Shaping a nanobody against a DUF1413 domain protein

The target is a DUF1413 domain-containing protein from Pseudomonadota, and the sequence used here may be a single domain of it. The site spans the acidic end of a helix, the loop that follows, and nearby residues that include the end of the chain.

Target sequence: MDASLLDRLRRHIEDRAPGEFHFPEVYGAGWKALPIGDRVRLGHAFLDAVRRGDLPGVEDTGRKADGGRIYRKIG

Starting nanobody: QWQLVESGGGLVQAGGSLRLSCTASGFTVSTVAMGWYRQTAGNEREWVAFISRSGKIFYADSVKGRFTISRDNAKNTVYLQMNSLKPEDTAVYYCAAPLGVSGRVSWGQGTPVTVSS

Predicted complex (target, then binder):
């Protein structure tokens, strides 16, 4: 995941209430315009970033609902 | 090196008020997101209030309308004003930089609050 996108994601995450979310909610504008292959690739890249600790304060809940993995913002 | 130090906890009767303080050293509170959390014995730490760098404020549903988070940049301090306290608010309260300071999450030591009925 490039540094520009990661920084944008951090800002979007910071300005939302703590709680559960799906990745498209924080990706934001342009998600629906992406080819499905790009959505899958970005989804995997986001999960890897969370697991590496590149997104402090974001947890992988390990659950899926509504067709996507559930994350949690703790702060 | 940085630190967060909570203070202001104590024993209070239901319906009462307390103001918790969280003073930072080694970093400036306005440069990071800050939050208040609480923990009862045997339970996970739960989020109470959050303030972003830009000043956006969020509360857990259980405290909305009763608690107010604020930031005093001159004193490098974040406050939690707790009003209309209930016995269920009894917990150890922690402040934190939950999205990190230089990539690391920072926590204070905690300040106990007991609300008697």
């Amino acid at each position: 995941m490039d540094a520009s996108l990661l920084d944008r994601l951090r800002r979007h995450i910071e300005d939302r209430a703590p709680g559960e979310f799906h990745f498209p909610e924080v990706y934001g504008a342009g998600w629906k315009a992406l080819p499905i292959g790009d959505r899958v690739r970005l989804g995997h890249a986001f999960l890897d970033a969370v697991r590496r600790g590149d997104l402090p304060g974001v947890e992988d809940t390990g659950r899926k609902a509504d067709g996507g993995r559930i994350y949690r913002k703790i702060g | 090196q940085w630190q967060l130090v909570e203070s202001g906890g104590g024993l209070v009767q239901a319906g009462g008020s307390l103001r918790l303080s969280c003073t930072a050293s080694g970093f400036t509170v306005s440069t990071v997101a800050m939050g208040w959390y609480r923990q009862t014995a045997g339970n996970e730490r739960e989020w109470v209030a959050f303030i972003s760098r830009s000043g956006k404020i969020f509360y857990a549903d259980s405290v909305k309308g009763r608690f107010t988070i604020s930031r005093d940049n001159a004193k490098n301090t974040v406050y939690l004003q707790m009003n209309s306290l209930k016995p269920e608010d009894t917990a150890v309260y922690y402040c934190a930089a939950p999205l990190g300071v230089s990539g690391r999450v920072s926590w204070g030591q905690g300040t106990p609050v007991t609300v008697s009925s």

Numbering runs sequentially along each chain and follows no antibody scheme. Every structure here is modeled, and every binding outcome is a prediction rather than a measurement.

At the start, the binder's CDR2 covers the helix end and loop. Its R53 forms a salt bridge with target E14, its S52 and K56 hydrogen-bond to target D15, and its F50 and F58 lie along the loop. Binder Y37 in the framework and P98 in CDR3 meet the target's last residues, I74 and G75. Each variant is made from the best design so far, called the parent.

Given A33→S + F50→K + F58→M, binding is predicted to drop. In the parent, A33 in CDR1 rests on target E14, F50 on target P18 and K73, and F58 on target D15, R16 and A17. The variant cannot be placed reliably, but losing two rings and putting a positive charge near target K73 are plausible costs. The starting design is kept.

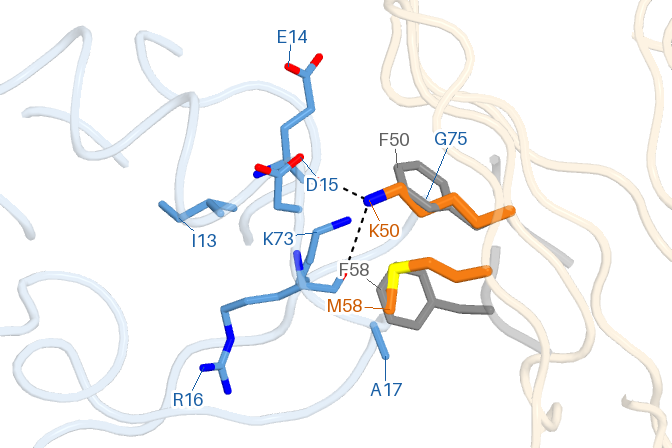
F50→K and F58→M near target residues I13 to A17, K73 and G75, with old side chains gray, new ones orange and target residues blue. Throughout, dashed lines are the polar contacts of just the one model drawn; the text follows the consensus of the predictions, so the two can differ.

The mutant S54→R + F58→H + P98→L shows enhanced binding in the model. In CDR2, S54 only grazes target D15, whereas R54 forms a salt bridge with it and lies against target R11. Binder H58 keeps a ring on target R16 and A17 and adds a hydrogen bond to the D15 backbone. Binder L98 meets target G75, as the proline does. The new polar contacts seem well matched to an acidic helix end, though their effects cannot be separated. All three mutations are carried forward.

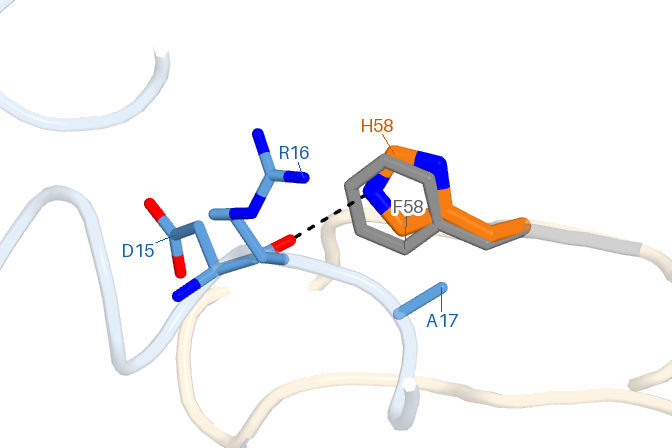
F58→H beside target D15, R16 and A17, with the old binder laid onto the new pose.

Once S52→K + R54→Y + K56→N is in the sequence, affinity is expected to be much lower. All three parent residues converge on target D15, with S52 supplying a hydrogen bond and R54 a salt bridge. No dependable complex emerges, so disruption of this cluster is only a likely explanation. The parent stays.

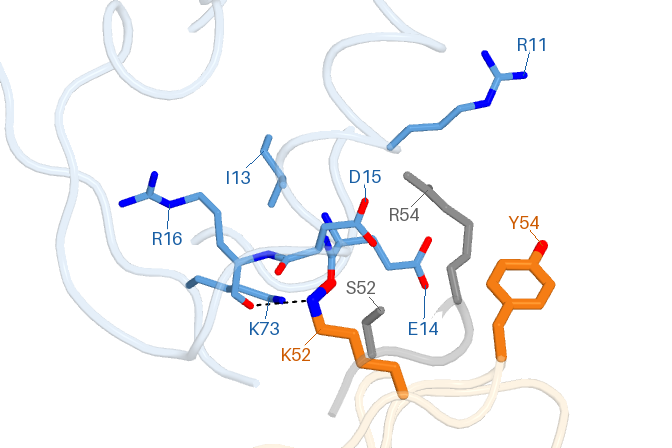
S52→K and R54→Y near target R11, E14, D15 and R16.

The binder carrying F50→L + R54→Y + V105→Y is predicted to bind far less well than the parent and is discarded. It gives up the ring covering target R16, A17 and P18 and the charge paired with target D15. It also enlarges a CDR3 residue that only brushes target I74. Its own contacts are too uncertain to show which change matters most.

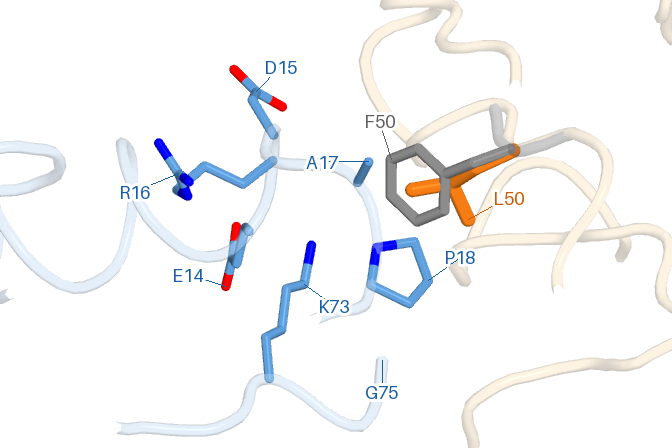
F50→L near target R16, A17, P18 and K73, with the variant laid onto the parent's pose.

The predicted effect of R54→Y + L99→Y on affinity is strongly detrimental. Tyrosine cannot reproduce the salt bridge from binder R54 to target D15, and it may fit poorly where L99 of CDR3 sits against target G57 and I74. The model finds no convincing arrangement, and the parent is retained.

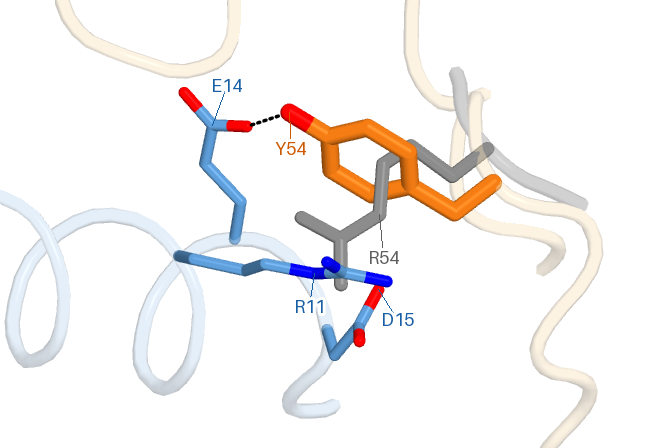
R54→Y beside target R11, E14 and D15.

With F50→R + R54→K + K56→N, computed binding drops sharply, and the parent stands. Lysine keeps the charge at binder position 54 but has less reach than arginine, while asparagine shortens another side chain touching target D15. Binder R50 puts a charge where a ring covers target P18. Any of these could hurt, and the variant's position on the target is unresolved.

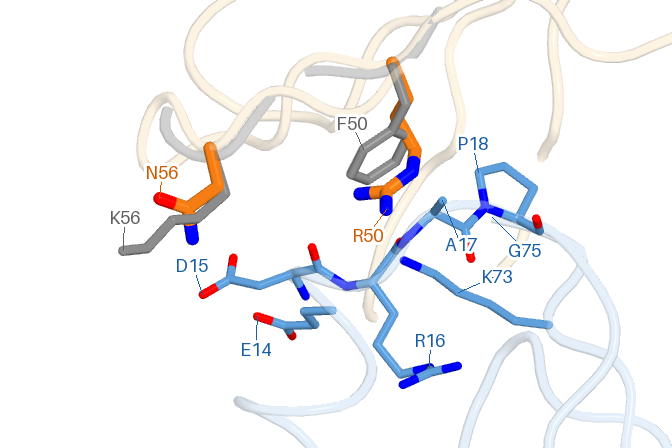
F50→R and K56→N near target D15, P18 and K73, with the variant laid onto the parent's pose.

The mutant R54→V + H58→S + L98→N has diminished predicted binding and is set aside. It replaces the binder's salt-bridging arginine, its ring on target R16 and A17, and its nonpolar contact with target G75. The substitutes probably cannot fill those roles, although there is no trustworthy model of where they sit.

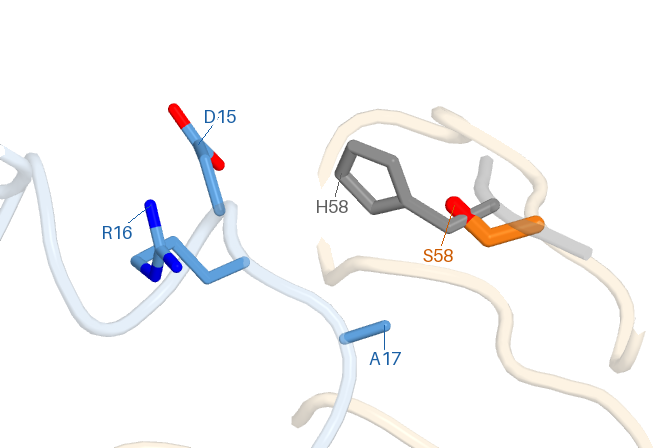
H58→S beside target D15, R16 and A17.

Once F50→Y + V105→L is introduced, predicted affinity is higher. The ring at binder position 50 still covers target P18, and its new hydroxyl allows hydrogen bonds to target K73 and the E14 backbone. Binder L105 settles against target I74, which valine scarcely reaches. Meanwhile, binder S52 shifts from target D15 to E14. Either mutation could account for the gain, and both enter the parent.

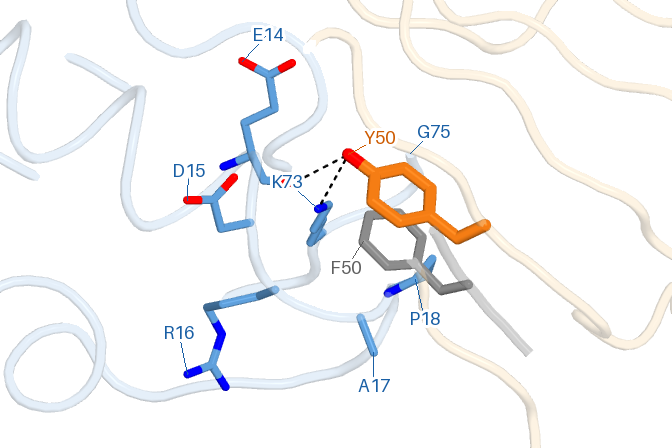
F50→Y among target residues E14 to P18, K73 and G75.

The binder carrying A33→G + V101→S + L105→V outperforms the parent in modeled binding and replaces it. Binder G33 loses alanine's faint contact with target G75, S101 in CDR3 newly brushes target P56, and V105 still lies against target I74. Binder S52 also regains its hydrogen bond to target D15. The mutated residues' contacts explain little, so a subtle change in seating may be responsible.

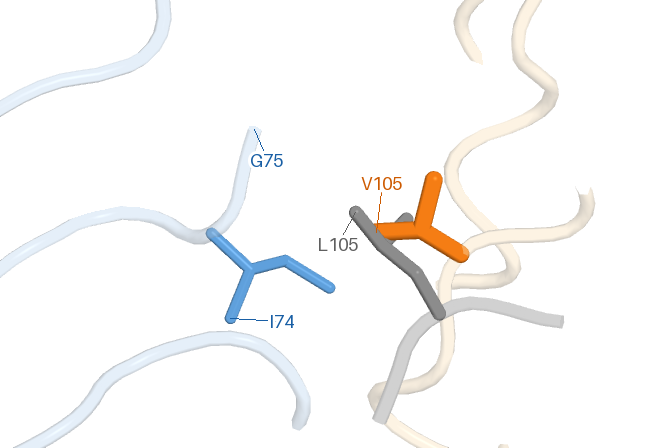
L105→V beside target I74 and G75.

The expected effect of R54→G + H58→Y + G103→P on affinity is severely detrimental. In this parent, R54 forms salt bridges with both target E14 and D15 and hydrogen-bonds to the target's R11 backbone. Glycine loses all of this. Binder Y58 keeps the bond to the target's D15 backbone, P103 in CDR3 meets target E59, and the whole binder shifts. The new contacts apparently fail to compensate, and the parent is kept.

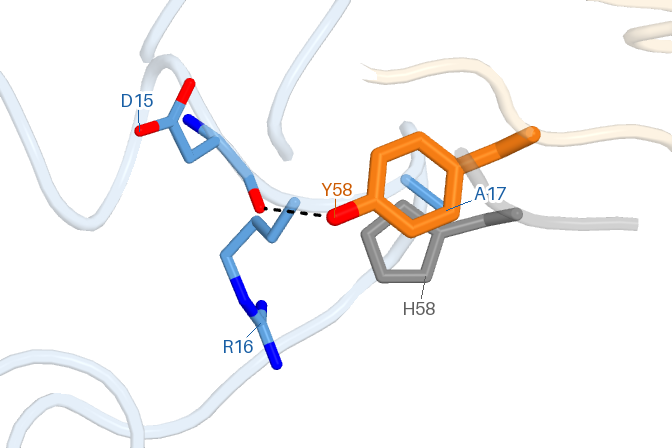
H58→Y beside target D15, R16 and A17.

Given H58→Y + G103→M + R104→F, predicted binding falls steeply. The parent's H58 lies along the target loop, its G103 skims target P56, G57 and I74, and its R104 has no lasting contact. Added bulk may be hard to accommodate, but the variant yields no reliable structure to confirm this. It is not carried forward.

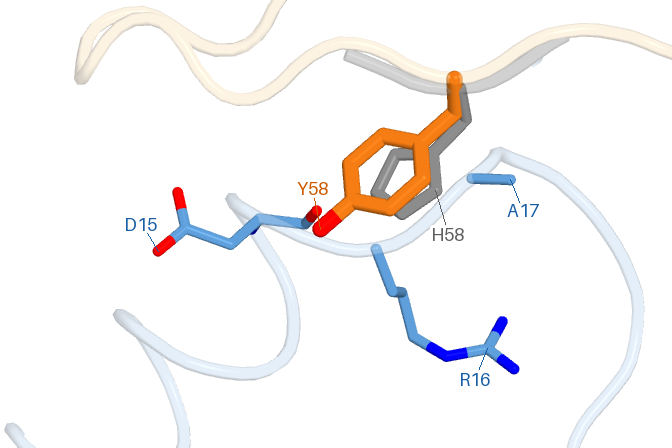
H58→Y beside target D15, R16 and A17, with the variant laid onto the parent's pose.

For the mutant H58→S + G103→E + R104→F, modeled binding is greatly diminished. Binder S58 loses the hydrogen bond to the target's D15 backbone and the contact with R16, and only grazes A17. Neither E103 nor F104 of the binder engages the target, so nothing appears to make up for the missing ring. The parent is unchanged.

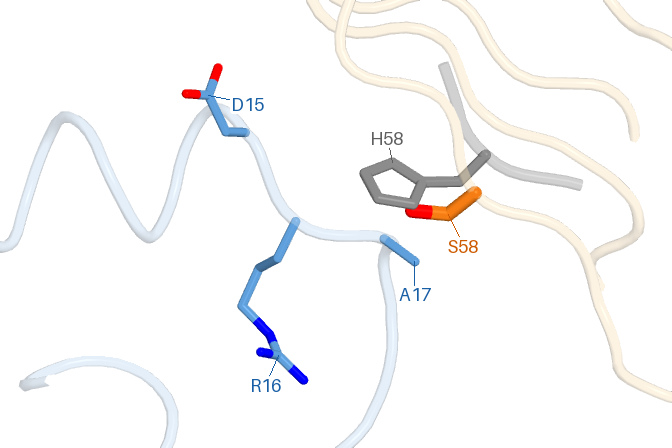
H58→S near target D15, R16 and A17.

With R54→Y + L98→V + R104→W in the sequence, affinity is predicted to be far lower. Binder Y54 lies against target R11, E14 and D15 but makes neither arginine's salt bridges nor its hydrogen bond, which suggests that covering this patch is not enough. Binder V98, like L98 in this parent, makes only glancing contact, and W104 makes none that persists. The variant is dropped.

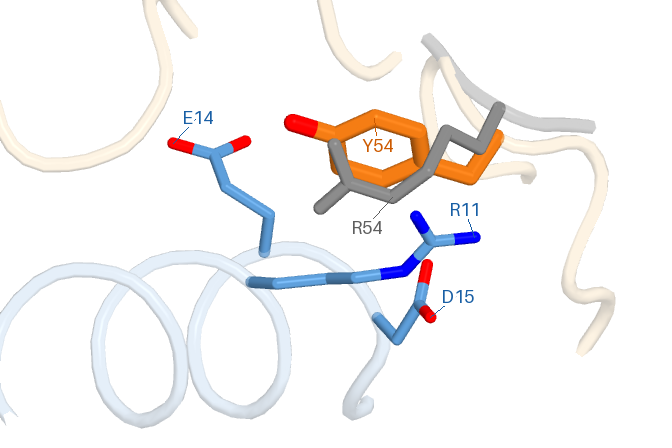
R54→Y near target R11, E14 and D15.

The binder carrying R54→S + H58→F + S101→V underperforms the parent in predicted binding, so these returns to the starting residues are rejected. Binder S54 offers a hydrogen bond to target D15 in place of arginine's network. Binder F58 covers the loop but has no ring nitrogen to bond with its backbone, and V101 loses the light touch on target P56. The lost polar contacts are the likeliest cause.

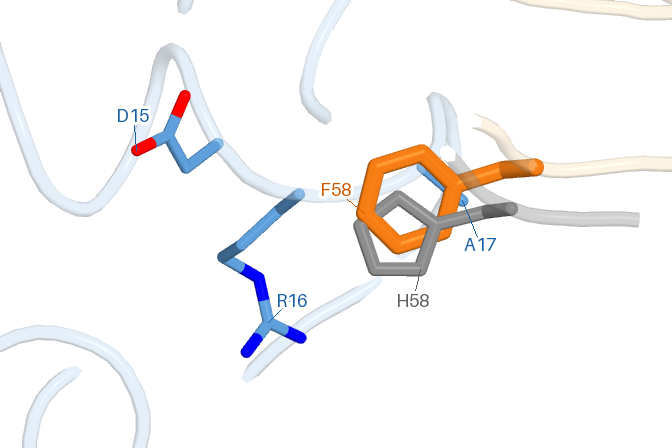
H58→F beside target D15, R16 and A17.

The computed effect of L99→V + G103→A + R104→S on affinity is strongly detrimental, and the parent stays. Binder positions 99 and 104 lack stable target contacts before and after, and A103 skims target G57 and I74 much as glycine does. The contacts do not explain the loss, which may reflect a change in CDR3 shape.

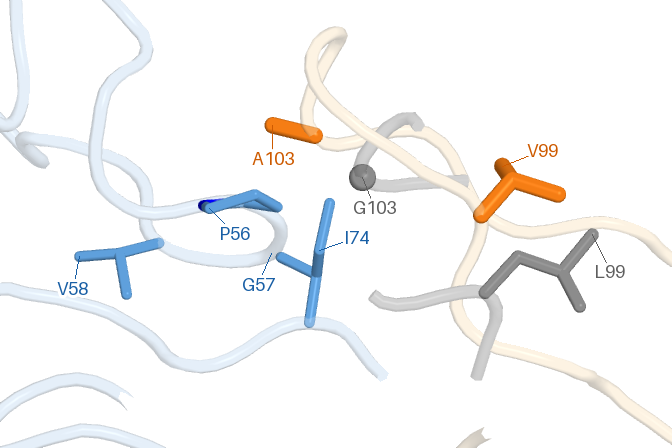
G103→A and L99→V near target P56, G57, V58 and I74.

Given T31→S + Y50→F, predicted binding stays about level. Binder position 31, in CDR1, holds no steady contact with either side chain. Binder F50 keeps the packing on target R16 and P18 but loses the hydrogen bonds to target E14 and K73, suggesting that the hydroxyl adds little here. The parent keeps T31 and Y50.

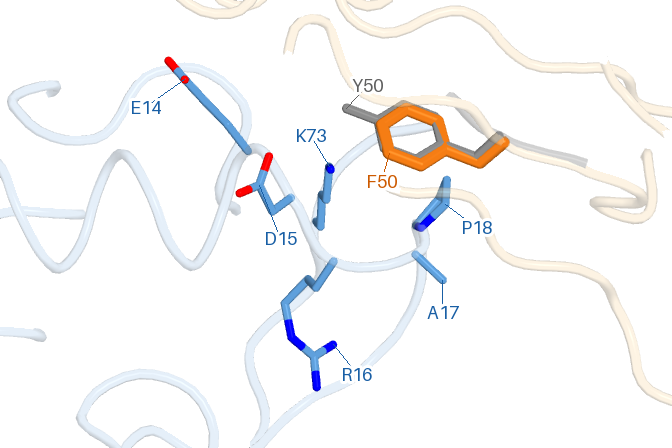
Y50→F among target residues E14 to P18 and K73.

The mutant Y50→F + S102→R + R104→K shows enhanced predicted binding and becomes the parent. Binder F50 again keeps the ring contacts without the hydrogen bonds. In CDR3, R102 only brushes target P56, as serine does, and K104, like arginine, has no steady partner. Since Y50→F is roughly neutral alongside T31→S, the CDR3 pair may be responsible, but the contacts do not show how.

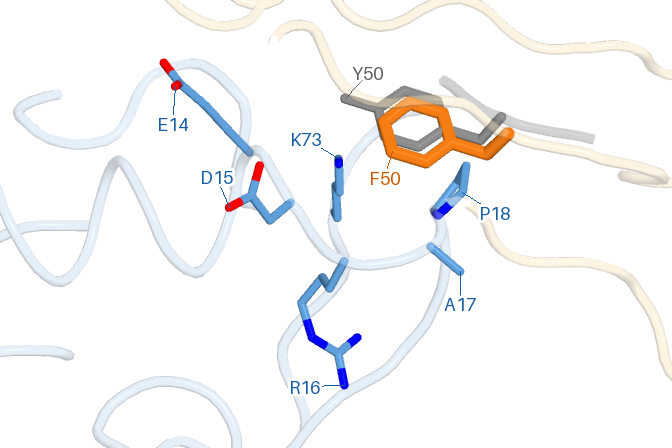
Y50→F near target E14, R16, P18 and K73.

Once F50→Y + L98→V + S101→G is in place, expected affinity is lower. Binder Y50 restores its hydrogen bonds, and V98 touches target P56 and G57 as well as G75. However, binder G101 loses the slight contact with target P56, Y37 comes off target G75, and R54 no longer packs against target D15. These losses may outweigh the additions, and the parent is retained.

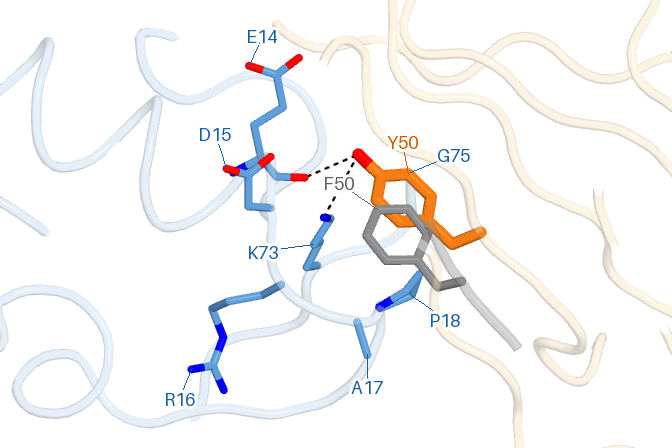
F50→Y near target E14, P18, K73 and G75.

The best design overall carries A33→G + S54→R + F58→H + P98→L + V101→S + S102→R + R104→K. Its interface is modeled with confidence, and it is predicted to bind far better than the starting nanobody.

Final sequence: QWQLVESGGGLVQAGGSLRLSCTASGFTVSTVGMGWYRQTAGNEREWVAFISRRGKIHYADSVKGRFTISRDNAKNTVYLQMNSLKPEDTAVYYCAALLGSRGKVSWGQGTPVTVSS

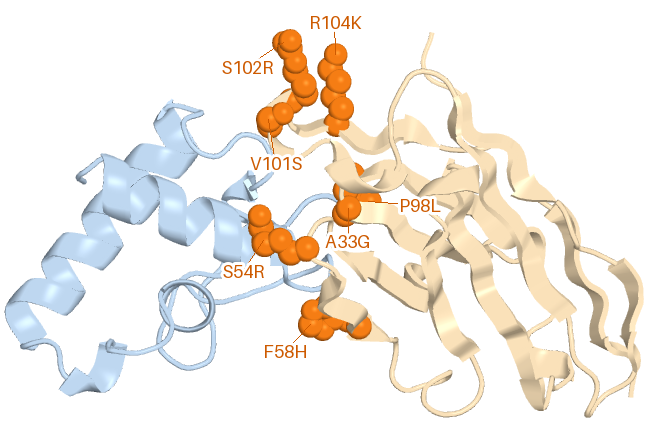
The whole final complex, with the target pale blue, the binder pale orange and side chains that differ from the start as orange spheres.

Against this target, the predictions favor a CDR2 that offers positive charge and hydrogen-bond donors to target E14 and D15. Binder R53 and R54 supply the salt bridges, supported by S52 and K56. Along the target's R16 to P18 loop, they favor rings on the binder: W47, phenylalanine or tyrosine at 50, and histidine at 58, which also bonds to the target backbone. Binder Y37, L98 and V105 provide largely nonpolar packing against target I74 and G75.

The predictions argue against replacing binder R54 or H58, removing the ring at 50, or substituting L99 or G103 in CDR3. Every variant with such a change fares worse, though always in company with other mutations. They favor preserving the charged network at the helix end and the rings beside it over simply adding bulk or contacts.